# Designing a Binder for Avd: A Case Study in Molecular Recognition

The target is the diversity-generating retroelement protein Avd from Candidatus Saccharibacteria bacterium.

Target sequence: MATTSSAKTASDELLIHTKMVDFLAWLFPILNTFPKNQRMVMCQQISNSALDCLRLIVSARNARSPSKRSSLLFELNVELEVLRKLLSVAHTIGFLNAKRTENGMKQLLELGKMCGGWIKRYDQA

Starting design, a 67-residue minibinder: MKSEDEEVEEYFRELKERVKYSKKAREIIESLYELYKSTKSERTKNSVYRLFKSILILVKKNGFKLR

Predicted starting complex, target first:
Amino acid sequence: MATTSSAKTASDELLIHTKMVDFLAWLFPILNTFPKNQRMVMCQQISNSALDCLRLIVSARNARSPSKRSSLLFELNVELEVLRKLLSVAHTIGFLNAKRTENGMKQLLELGKMCGGWIKRYDQA
Amino acid sequence: MKSEDEEVEEYFRELKERVKYSKKAREIIESLYELYKSTKSERTKNSVYRLFKSILILVKKNGFKLR
């Protein structure tokens, strides 16, 4: 398995980016099913947090220094946790059913594992 | 009849106009379009297409704003 090369590191960065986009493409149609005028704040908080995760991934890929990249990746970890908590609230108030909540949590945990792997690879320099 | 490429470009232009005063939102939208153009994965192209469409629906609703 070619998991230890420099090409693999670049592939991992692309993989987390595309995995995040896949998550967003799954999430955003569901947000369109939330009550239109009832809890607009929740829909906006979820969408803003999710798009911030994508921004952090892009920023980390383009970071000018290892220190800046590590800072952005730790921020991504925090934001992924915030997003999981927001999905939990959406489930509690009935906007998100149990199956969708479980799928979202699984995808966010997977993204978190990818983020952790990204951090560890650069810490070994 | 528009192709998927033409629809994505149209969505991109409309999204750019709607987010032109937000640097964060503009950077996100431009990053997604660059991924659409550069990827060889049809699954990824479809994900960006569906995402653009869904974002446009959200921003056209009353009171919803990308930040």
């Amino acid at each position: 398995m070619a998991t230890t090369s420099s090409a693999k590191t670049a592939s991992d960065e692309l993989l987390i980016h595309t995995k995040m986009v896949d998550f967003l493409a799954w999430l955003f149609p569901i947000l369109n099913t939330f009550p239109k005028n009832q809890r607009m704040v929740m829909c906006q908080q979820i969408s803003n947090s999710a798009l911030d995760c994508l921004r952090l991934i892009v920023s980390a890929r383009n970071a000018r220094s290892p220190s800046k990249r590590s800072s952005l990746l730790f921020e991504l970890n925090v934001e992924l946790e915030v997003l999981r908590k927001l999905l939990s609230v959406a489930h509690t108030i009935g906007f998100l059913n149990a199956k969708r909540t479980e799928n979202g949590m699984k995808q966010l945990l997977e993204l978190g594992k990818m983020c952790g792997g990204w951090i560890k690879r650069y810490d070994q320099a | 009849m528009k192709s998927e490429d033409e629809e994505v470009e149209e969505y991109f232009r409309e999204l750019k106009e709607r987010v032109k005063y937000s640097k964060k939102a503009r950077e996100i939208i431009e990053s997604l379009y660059e991924l659409y153009k550069s990827t060889k994965s049809e699954r990824t192209k479809n994900s960006v297409y569906r995402l653009f469409k869904s974002i446009l629906i959200l921003v056209k609703k009353n009171g919803f704003k990308l930040r």

Structures and outcomes alike are computed here, not measured, so every statement about binding is a prediction.

## 1. L35N/L51Y

This variant changed two leucines of the starting design. L35, on the binder's helix 2, lay against the target's H17 and V21. L51, on helix 3, sat among the target's L24, A25 and F28. The swaps brought in a polar asparagine and a larger, hydroxyl-bearing tyrosine.

Computed binding went down sharply, and the starting design stayed the best design so far. The model gave no reliable placement for either new side chain. A likely reason is that both swaps put polar groups where greasy contact had been, though the pair cannot be separated.

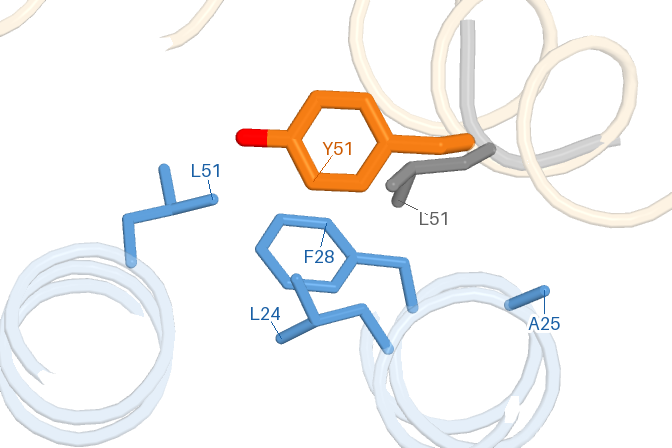
L51Y laid onto the earlier design's pose, with the old side chain in gray, the new one in orange and the target's L24, A25, F28 and L51 in blue. Each close-up shows one of several predicted models, with close polar atoms joined by dashes; some don't hold up in repeat predictions, and the text doesn't count them.

## 2. R50A

R50, on the binder's helix 3, rested on the target's A25, and its side chain hydrogen-bonded to that residue's backbone. Alanine, tried alone, is short and uncharged.

The swap was strongly disfavored by the calculation, and the starting design was kept. A50 had no trustworthy pose. Since this was a single change, the loss belongs to it, and it probably reflects the missing long, positively charged side chain.

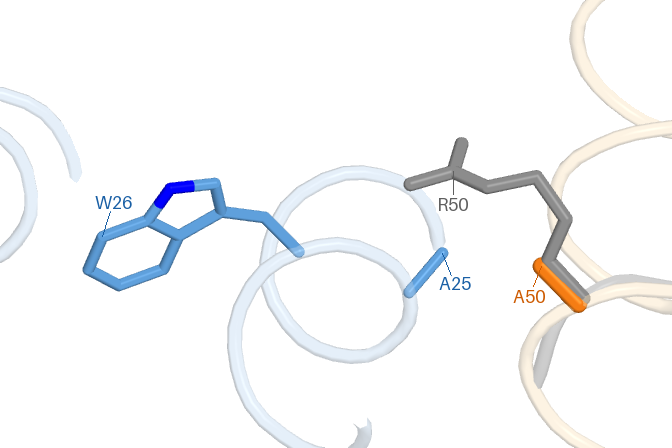
R50A, shown with the target's A25 and W26.

## 3. R50I/L58W

Here R50 became isoleucine, which has bulk but no charge. On the same helix, L58, which lay against the target's F28 and N32, became the much larger tryptophan.

The variant was far inferior by the score, so the starting design still led. Neither new residue could be placed with confidence. Tryptophan may be too big for the space leucine filled, and isoleucine cannot replace arginine's charge, but the result does not show how much each swap cost.

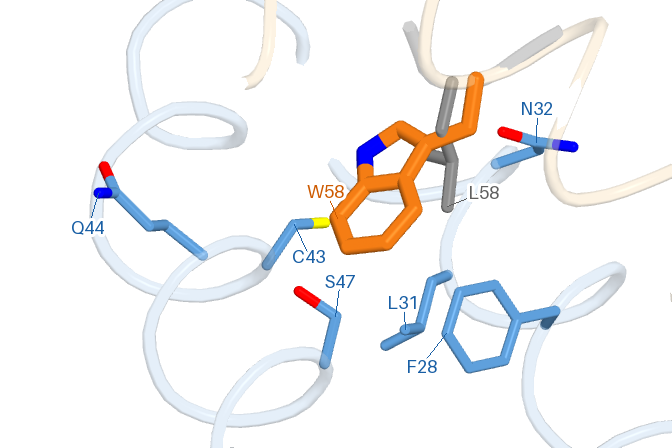
L58W, shown with the target's F28, L31, N32, C43, Q44 and S47.

## 4. F64V

F64 sits in the loop after the binder's helix 3, where its ring touched the target's C43, Q44 and S47. Valine is still hydrophobic, but smaller and not aromatic.

The calculation favored this swap, and it was carried forward as the best design so far. V64 kept C43 and Q44 but let go of S47. Elsewhere, L58 now reached C43, N62 hydrogen-bonded to N32, and I28 traded L51 for L54. The smaller side chain may let its neighbors settle closer to the target.

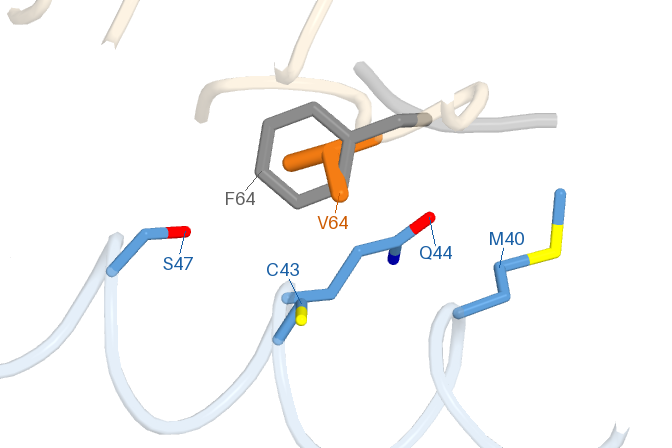
F64V, shown with the target's M40, C43, Q44 and S47.

## 5. I28L

On helix 2, I28 of the new best design lay against the target's L54 and R55. Leucine has the same size and greasiness but branches at a different point.

The result was a predicted loss of plain size, so the design with V64 stayed in front. L28 touched L51 and L54 but no longer R55, and the binder's L66, in the loop, lost its contact with L51. With size and polarity nearly unchanged, the difference in shape is the likeliest cause.

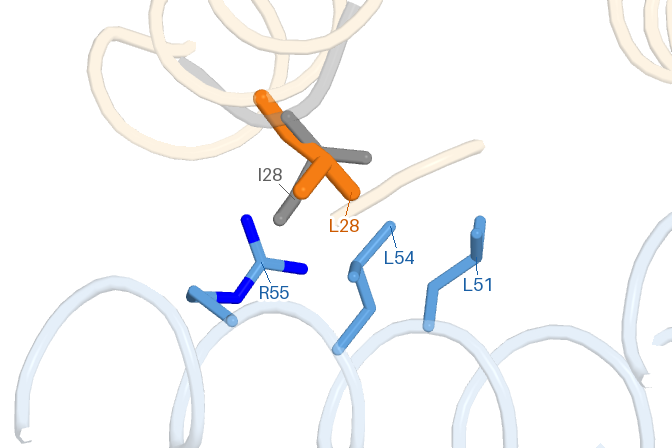
I28L, shown with the target's L51, L54 and R55.

## 6. L58F/L66M

L58 now nestled among the target's F28, L31, N32 and C43, while L66 leaned on L51. The variant gave the first a flat aromatic ring and the second a longer, more flexible chain.

By the score it was far inferior, and the best design so far did not change. The modelled positions of both new residues were unreliable. Phenylalanine is as hydrophobic as leucine, so if position 58 was at fault, size or shape is a better suspect than polarity. Methionine's share is unknown.

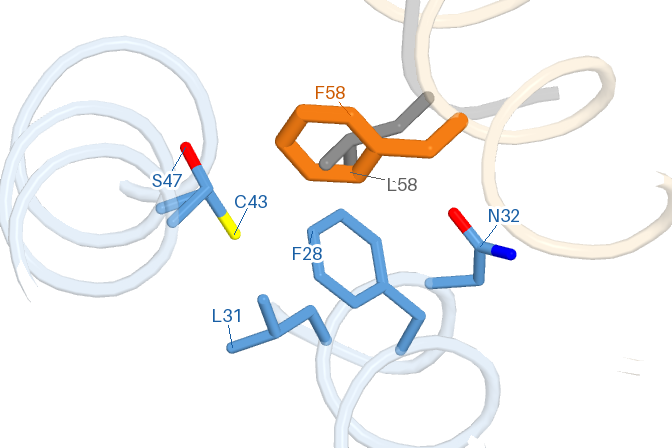
L58F, shown with the target's F28, L31, N32, C43 and S47.

## 7. I28Y/S47W

I28, still touching the target's L54 and R55, became tyrosine. S47, a small helix 3 residue hydrogen-bonded to the target's D22, became tryptophan.

Computed binding dropped steeply, and the variant was set aside. No dependable pose emerged for either aromatic residue. Both swaps add considerable bulk, and tryptophan is a poor substitute for a small polar partner of an acidic residue. Either could account for the loss.

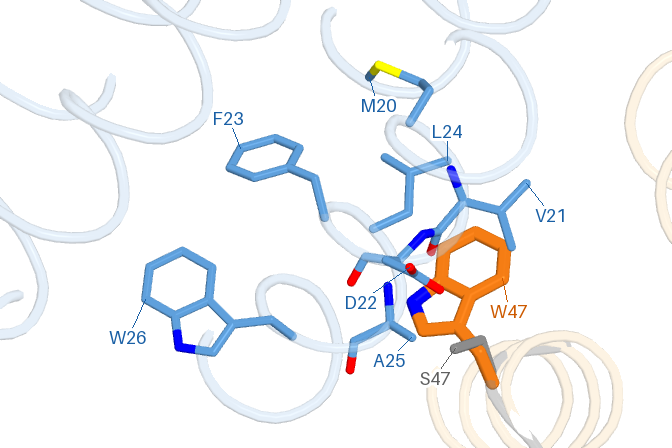
S47W laid onto the earlier design's pose, with the target's M20, V21, D22, F23, L24, A25 and W26.

## 8. L58Y

This variant changed L58 alone, so its contacts with the target's F28, L31, N32 and C43 were tested directly. Tyrosine is larger than leucine and carries a hydroxyl.

The calculation heavily disfavored it, leaving the best design so far in place. Y58 could not be positioned with confidence. Here the large loss can be assigned to position 58 itself, and the likely reason is that the site suits a compact, nonpolar side chain better than a bulky ring.

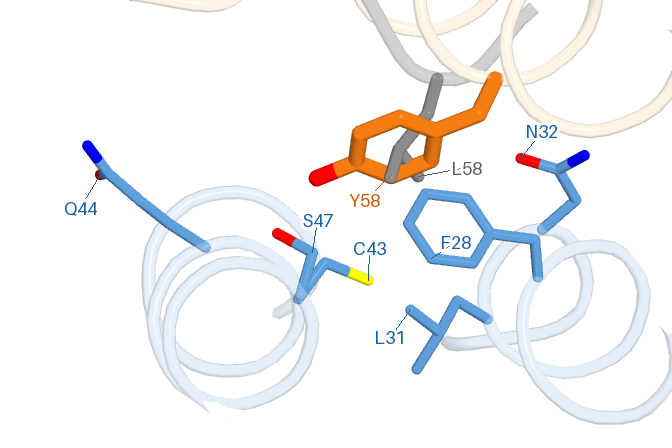
L58Y, shown with the target's F28, L31, N32, C43, Q44 and S47.

## 9. S47R/I57D

S47, the hydrogen-bonding partner of the target's D22, became arginine, whose positive charge could pair with that acid. I57, also on helix 3 and lying against N32, became negatively charged aspartate.

The outcome was a large predicted loss, and nothing was carried forward. R47 did form a salt bridge with D22 and touched A25. However, D57 made only slight contact with N32, L32 lost V21, and R50 lost its hydrogen bond to A25's backbone. The new salt bridge apparently did not make up for what was lost around it.

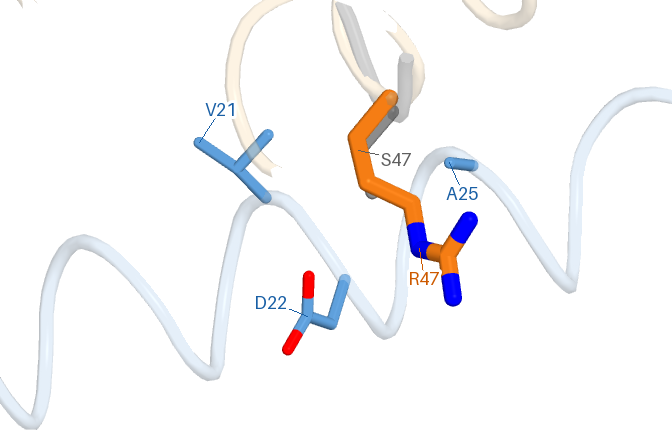
S47R, shown with the target's V21, D22 and A25.

## 10. I57N/N62V

I57 again lay against the target's N32, and this time became asparagine, polar but neutral. N62, near the end of helix 3, hydrogen-bonded to N32 and R39 and touched R39. It became valine, which is hydrophobic.

Computed binding went up, and the pair became the best design so far. N57 kept its contact with N32 and added a hydrogen bond, while V62 touched R39 and M40. One plausible reading is that each side chain now matches its neighbor better, polar beside N32 and greasy beside M40. The two effects were not separated.

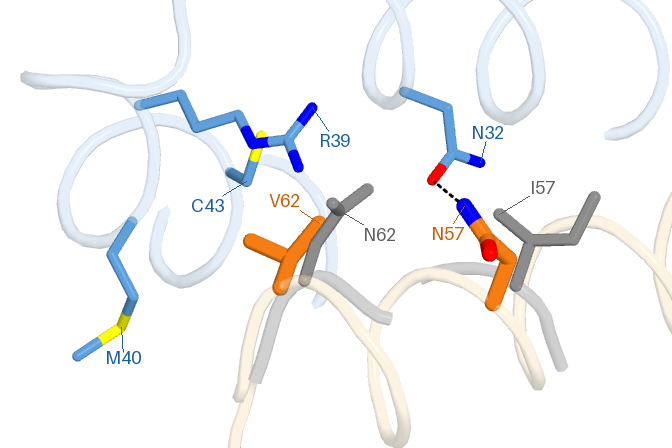
I57N and N62V, shown with the target's N32, R39, M40 and C43.

## 11. S31E/S54A

S31, on helix 2, made only slight contact with the target's H17 and V58, and glutamate is longer and negatively charged. S54, on helix 3, touched F28 and P29, and its backbone hydrogen-bonded to N32. Alanine removes its hydroxyl.

The variant was superior by the score and replaced the best design so far. E31 hydrogen-bonded to H17, lay against V58 and formed a salt bridge with R61. A54 kept every contact S54 had made. The contacts point to E31's charge as the likelier source of the gain, but the swaps were made together.

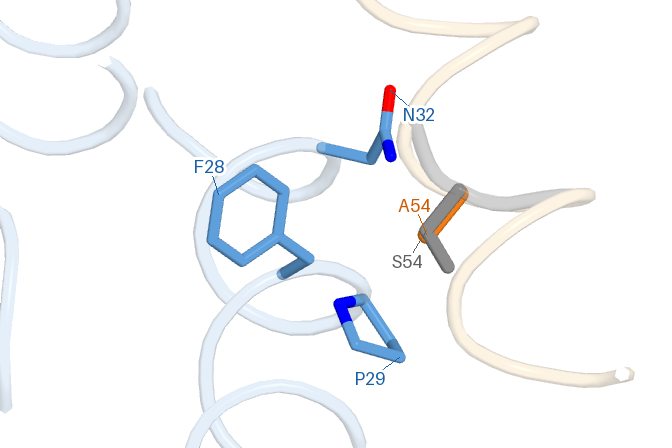
S54A, shown with the target's F28, P29 and N32.

## 12. I28L/E31V

Leucine returned at position 28, where isoleucine touched L54 and R55. Alongside it, E31, with its contacts to H17, V58 and R61, became the uncharged valine.

The calculation saw practically no difference, and the best design so far was retained. L28 reached L51, L54 and R55, whereas V31 only brushed V58 and L32 lost V21. The wider reach of L28 may have offset the loss of E31's polar contacts, although the pairing leaves this unproven.

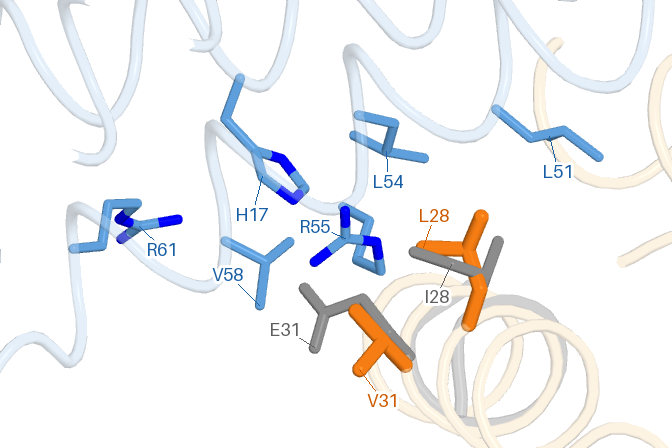
I28L and E31V, shown with the target's H17, L51, L54, R55, V58 and R61.

## 13. E34K

E34, on helix 2, had no steady contact with the target. Lysine reversed its charge.

The score barely moved, and the best design so far stood. K34 made no steady contact either. A residue that does not meet the target has little direct influence on the predicted interface, which probably explains the flat result.

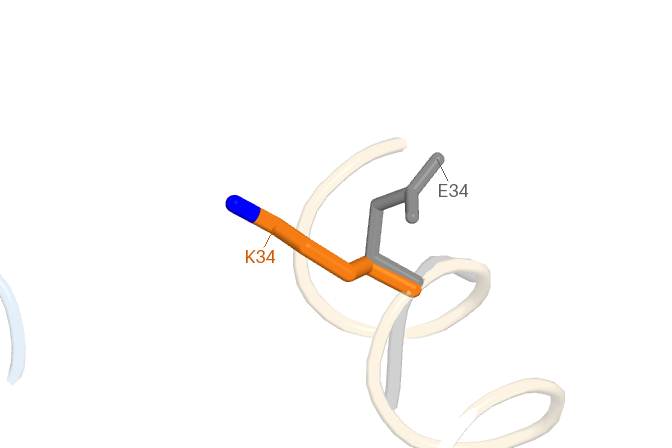
E34K, with no target residue close enough to be drawn.

## 14. L58E/R67K

L58, surrounded by the target's F28, L31, N32 and C43, became glutamate. R67, the binder's last residue, became lysine. R67 lay against N48, hydrogen-bonded to it through its backbone, and formed a salt bridge with D52.

Predicted binding was much poorer, and the variant was dropped. Neither replacement had a confident position. A negative charge is a poor fit among mostly nonpolar neighbors, which makes L58E the more obvious suspect. Lysine keeps the positive charge at 67, but its own effect cannot be read here.

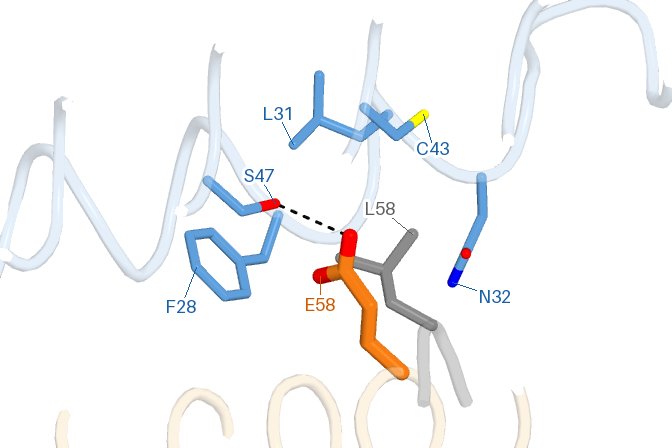
L58E, shown with the target's F28, L31, N32, C43 and S47.

## 15. R50K/V62I

In the best design so far, R50 made only slight contact with the target's A25, and lysine preserved its positive charge. V62, touching R39 and M40, became the slightly larger isoleucine.

The two designs were nearly level by the score, so the existing one was kept. K50 had no steady target contact, and I62 touched N32 and R39 instead of R39 and M40. Both swaps are conservative, in charge or in greasiness, which fits the small effect.

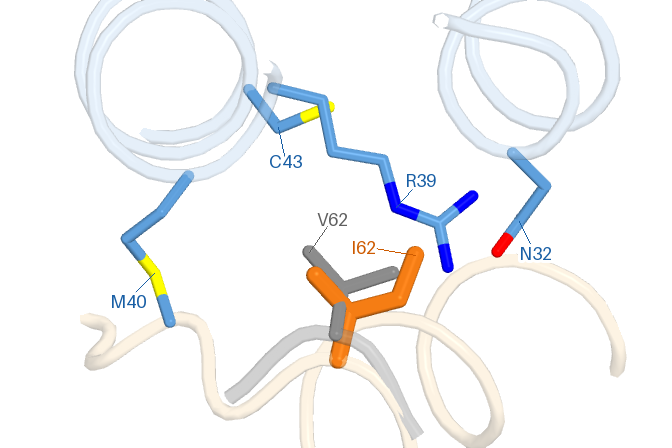
V62I, shown with the target's N32, R39, M40 and C43.

## 16. E31Y/L66G

E31, which paired with R61 and also met H17 and V58, became tyrosine. L66, lying against L51, became glycine, which has no side chain.

The pair brought a severe predicted loss and was not carried forward. The model was unsure where either residue belonged. Tyrosine lacks the negative charge that faced R61, and glycine gives up the greasy contact with L51. Either change, or both, could be responsible.

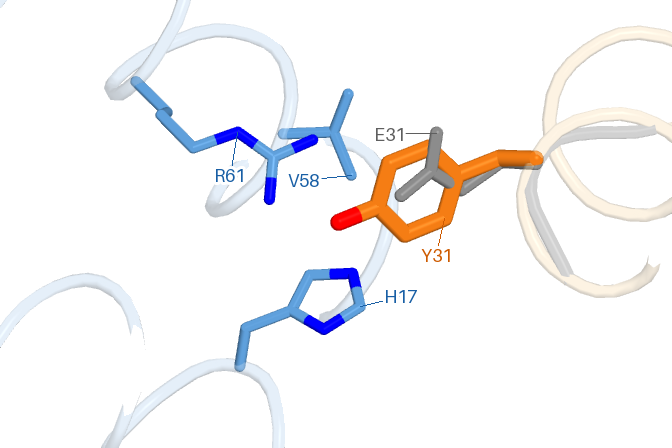
E31Y laid onto the earlier design's pose, with the target's H17, V58 and R61.

## 17. L32A/S47K

L32, on helix 2, filled space beside the target's V21 and L54, and alanine is much smaller. S47, hydrogen-bonded to D22, became lysine.

Computed binding went down by a wide margin, so the best design so far remained. A32 had no steady target contact. K47 formed a salt bridge with D22 and touched A25, but R43 lost its own salt bridge with D22. The new charge seems to have replaced an existing pairing, while the greasy contact at 32 vanished.

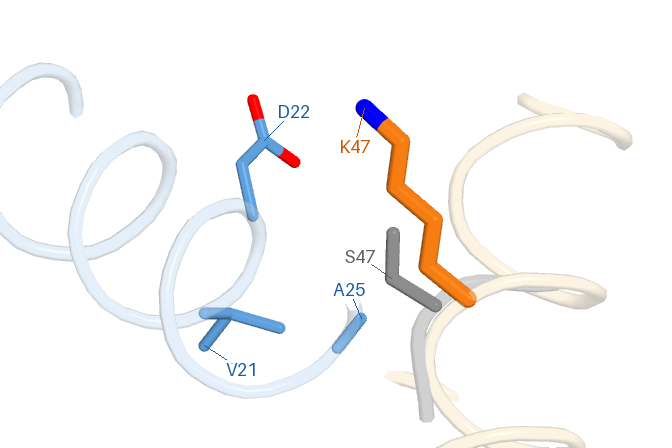
S47K, shown with the target's V21, D22 and A25.

## 18. E31S/R67D

Serine returned at position 31 in place of the glutamate that met H17, V58 and R61. R67, paired with the target's D52 and lying against N48, became aspartate.

The variant was inferior by the score, plainly though not drastically, and was left behind. S31 only grazed V58. D67 kept its backbone hydrogen bond to N48 but lost the salt bridge, and I28 shifted from L54 to L51. Both swaps removed a favorable charge pairing, and D67 also put like charges near each other.

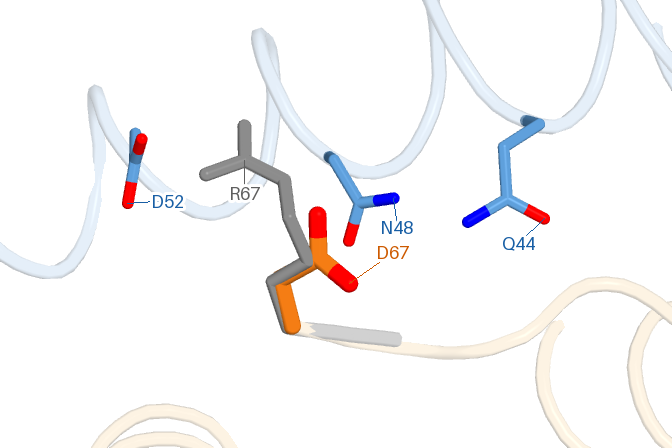
R67D, shown with the target's Q44, N48 and D52.

## 19. V62L/L66F

V62, in touch with the target's R39 and M40, became leucine. L66, touching L51, became phenylalanine.

This pair was disfavored by the calculation to a moderate degree, and the best design so far held its place. L62 kept R39 but lost M40, while F66 kept L51 and added S47. The contacts do not settle the matter, though the missing M40 contact may have contributed.

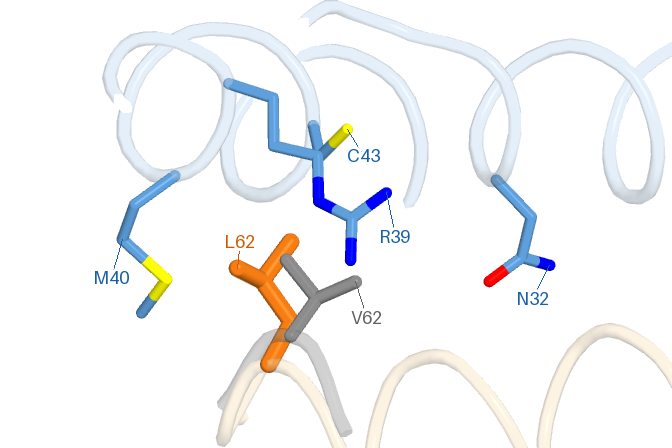
V62L, shown with the target's N32, R39, M40 and C43.

## The overall best design

The best design overall is the S31E/S54A variant from section 11, which also carries F64V and I57N/N62V. It scored far better than the starting design, with a confidently predicted interface.

Sequence of the best design: MKSEDEEVEEYFRELKERVKYSKKAREIIEELYELYKSTKSERTKNSVYRLFKAILNLVKKVGVKLR

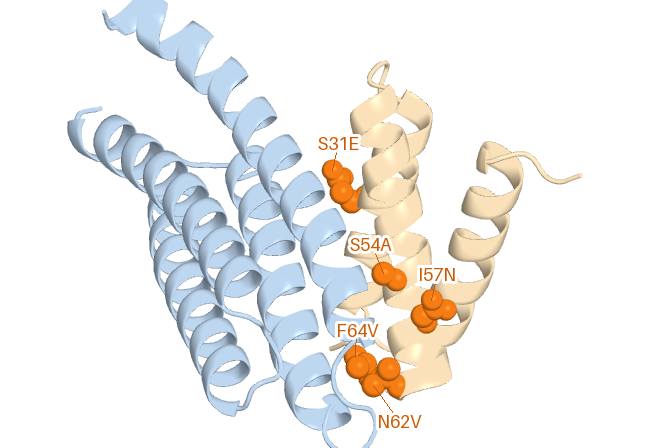
The whole complex, with the target in pale blue, the binder in pale orange and the side chains that differ from the start as orange spheres.

## What this target wants from a binder

The predictions favor a greasy core with charges around it. Position 58 gives the clearest lesson: keep leucine among F28, L31, N32 and C43. Tyrosine alone was heavily penalized, and tryptophan, phenylalanine and glutamate all failed in pairs. Leucines at 32, 35 and 51 also appear valuable, though each was tested only alongside another swap. Position 28 suits isoleucine. Leucine was worse alone but roughly neutral when paired with E31V.

At position 64, valine is preferred to phenylalanine. At 62, valine or isoleucine seems suitable, and leucine is less certain. Leucine at 66 is the safest choice, since methionine, glycine and phenylalanine all appeared in losing pairs.

Near D22, a small serine at 47 beside a positive R43 is favored, as tryptophan, arginine and lysine at 47 all came with large losses. Position 50 wants a positive charge: alanine failed alone, while lysine was tolerated. Asparagine at 57 suits N32 better than aspartate seems to, and alanine serves at 54.

A negative residue at 31, facing R61, and a positive one at 67, facing D52, look helpful, but neither was isolated. What to avoid is oversized rings at 58, probably bulk at 47, and charges placed in greasy surroundings or opposite their own kind.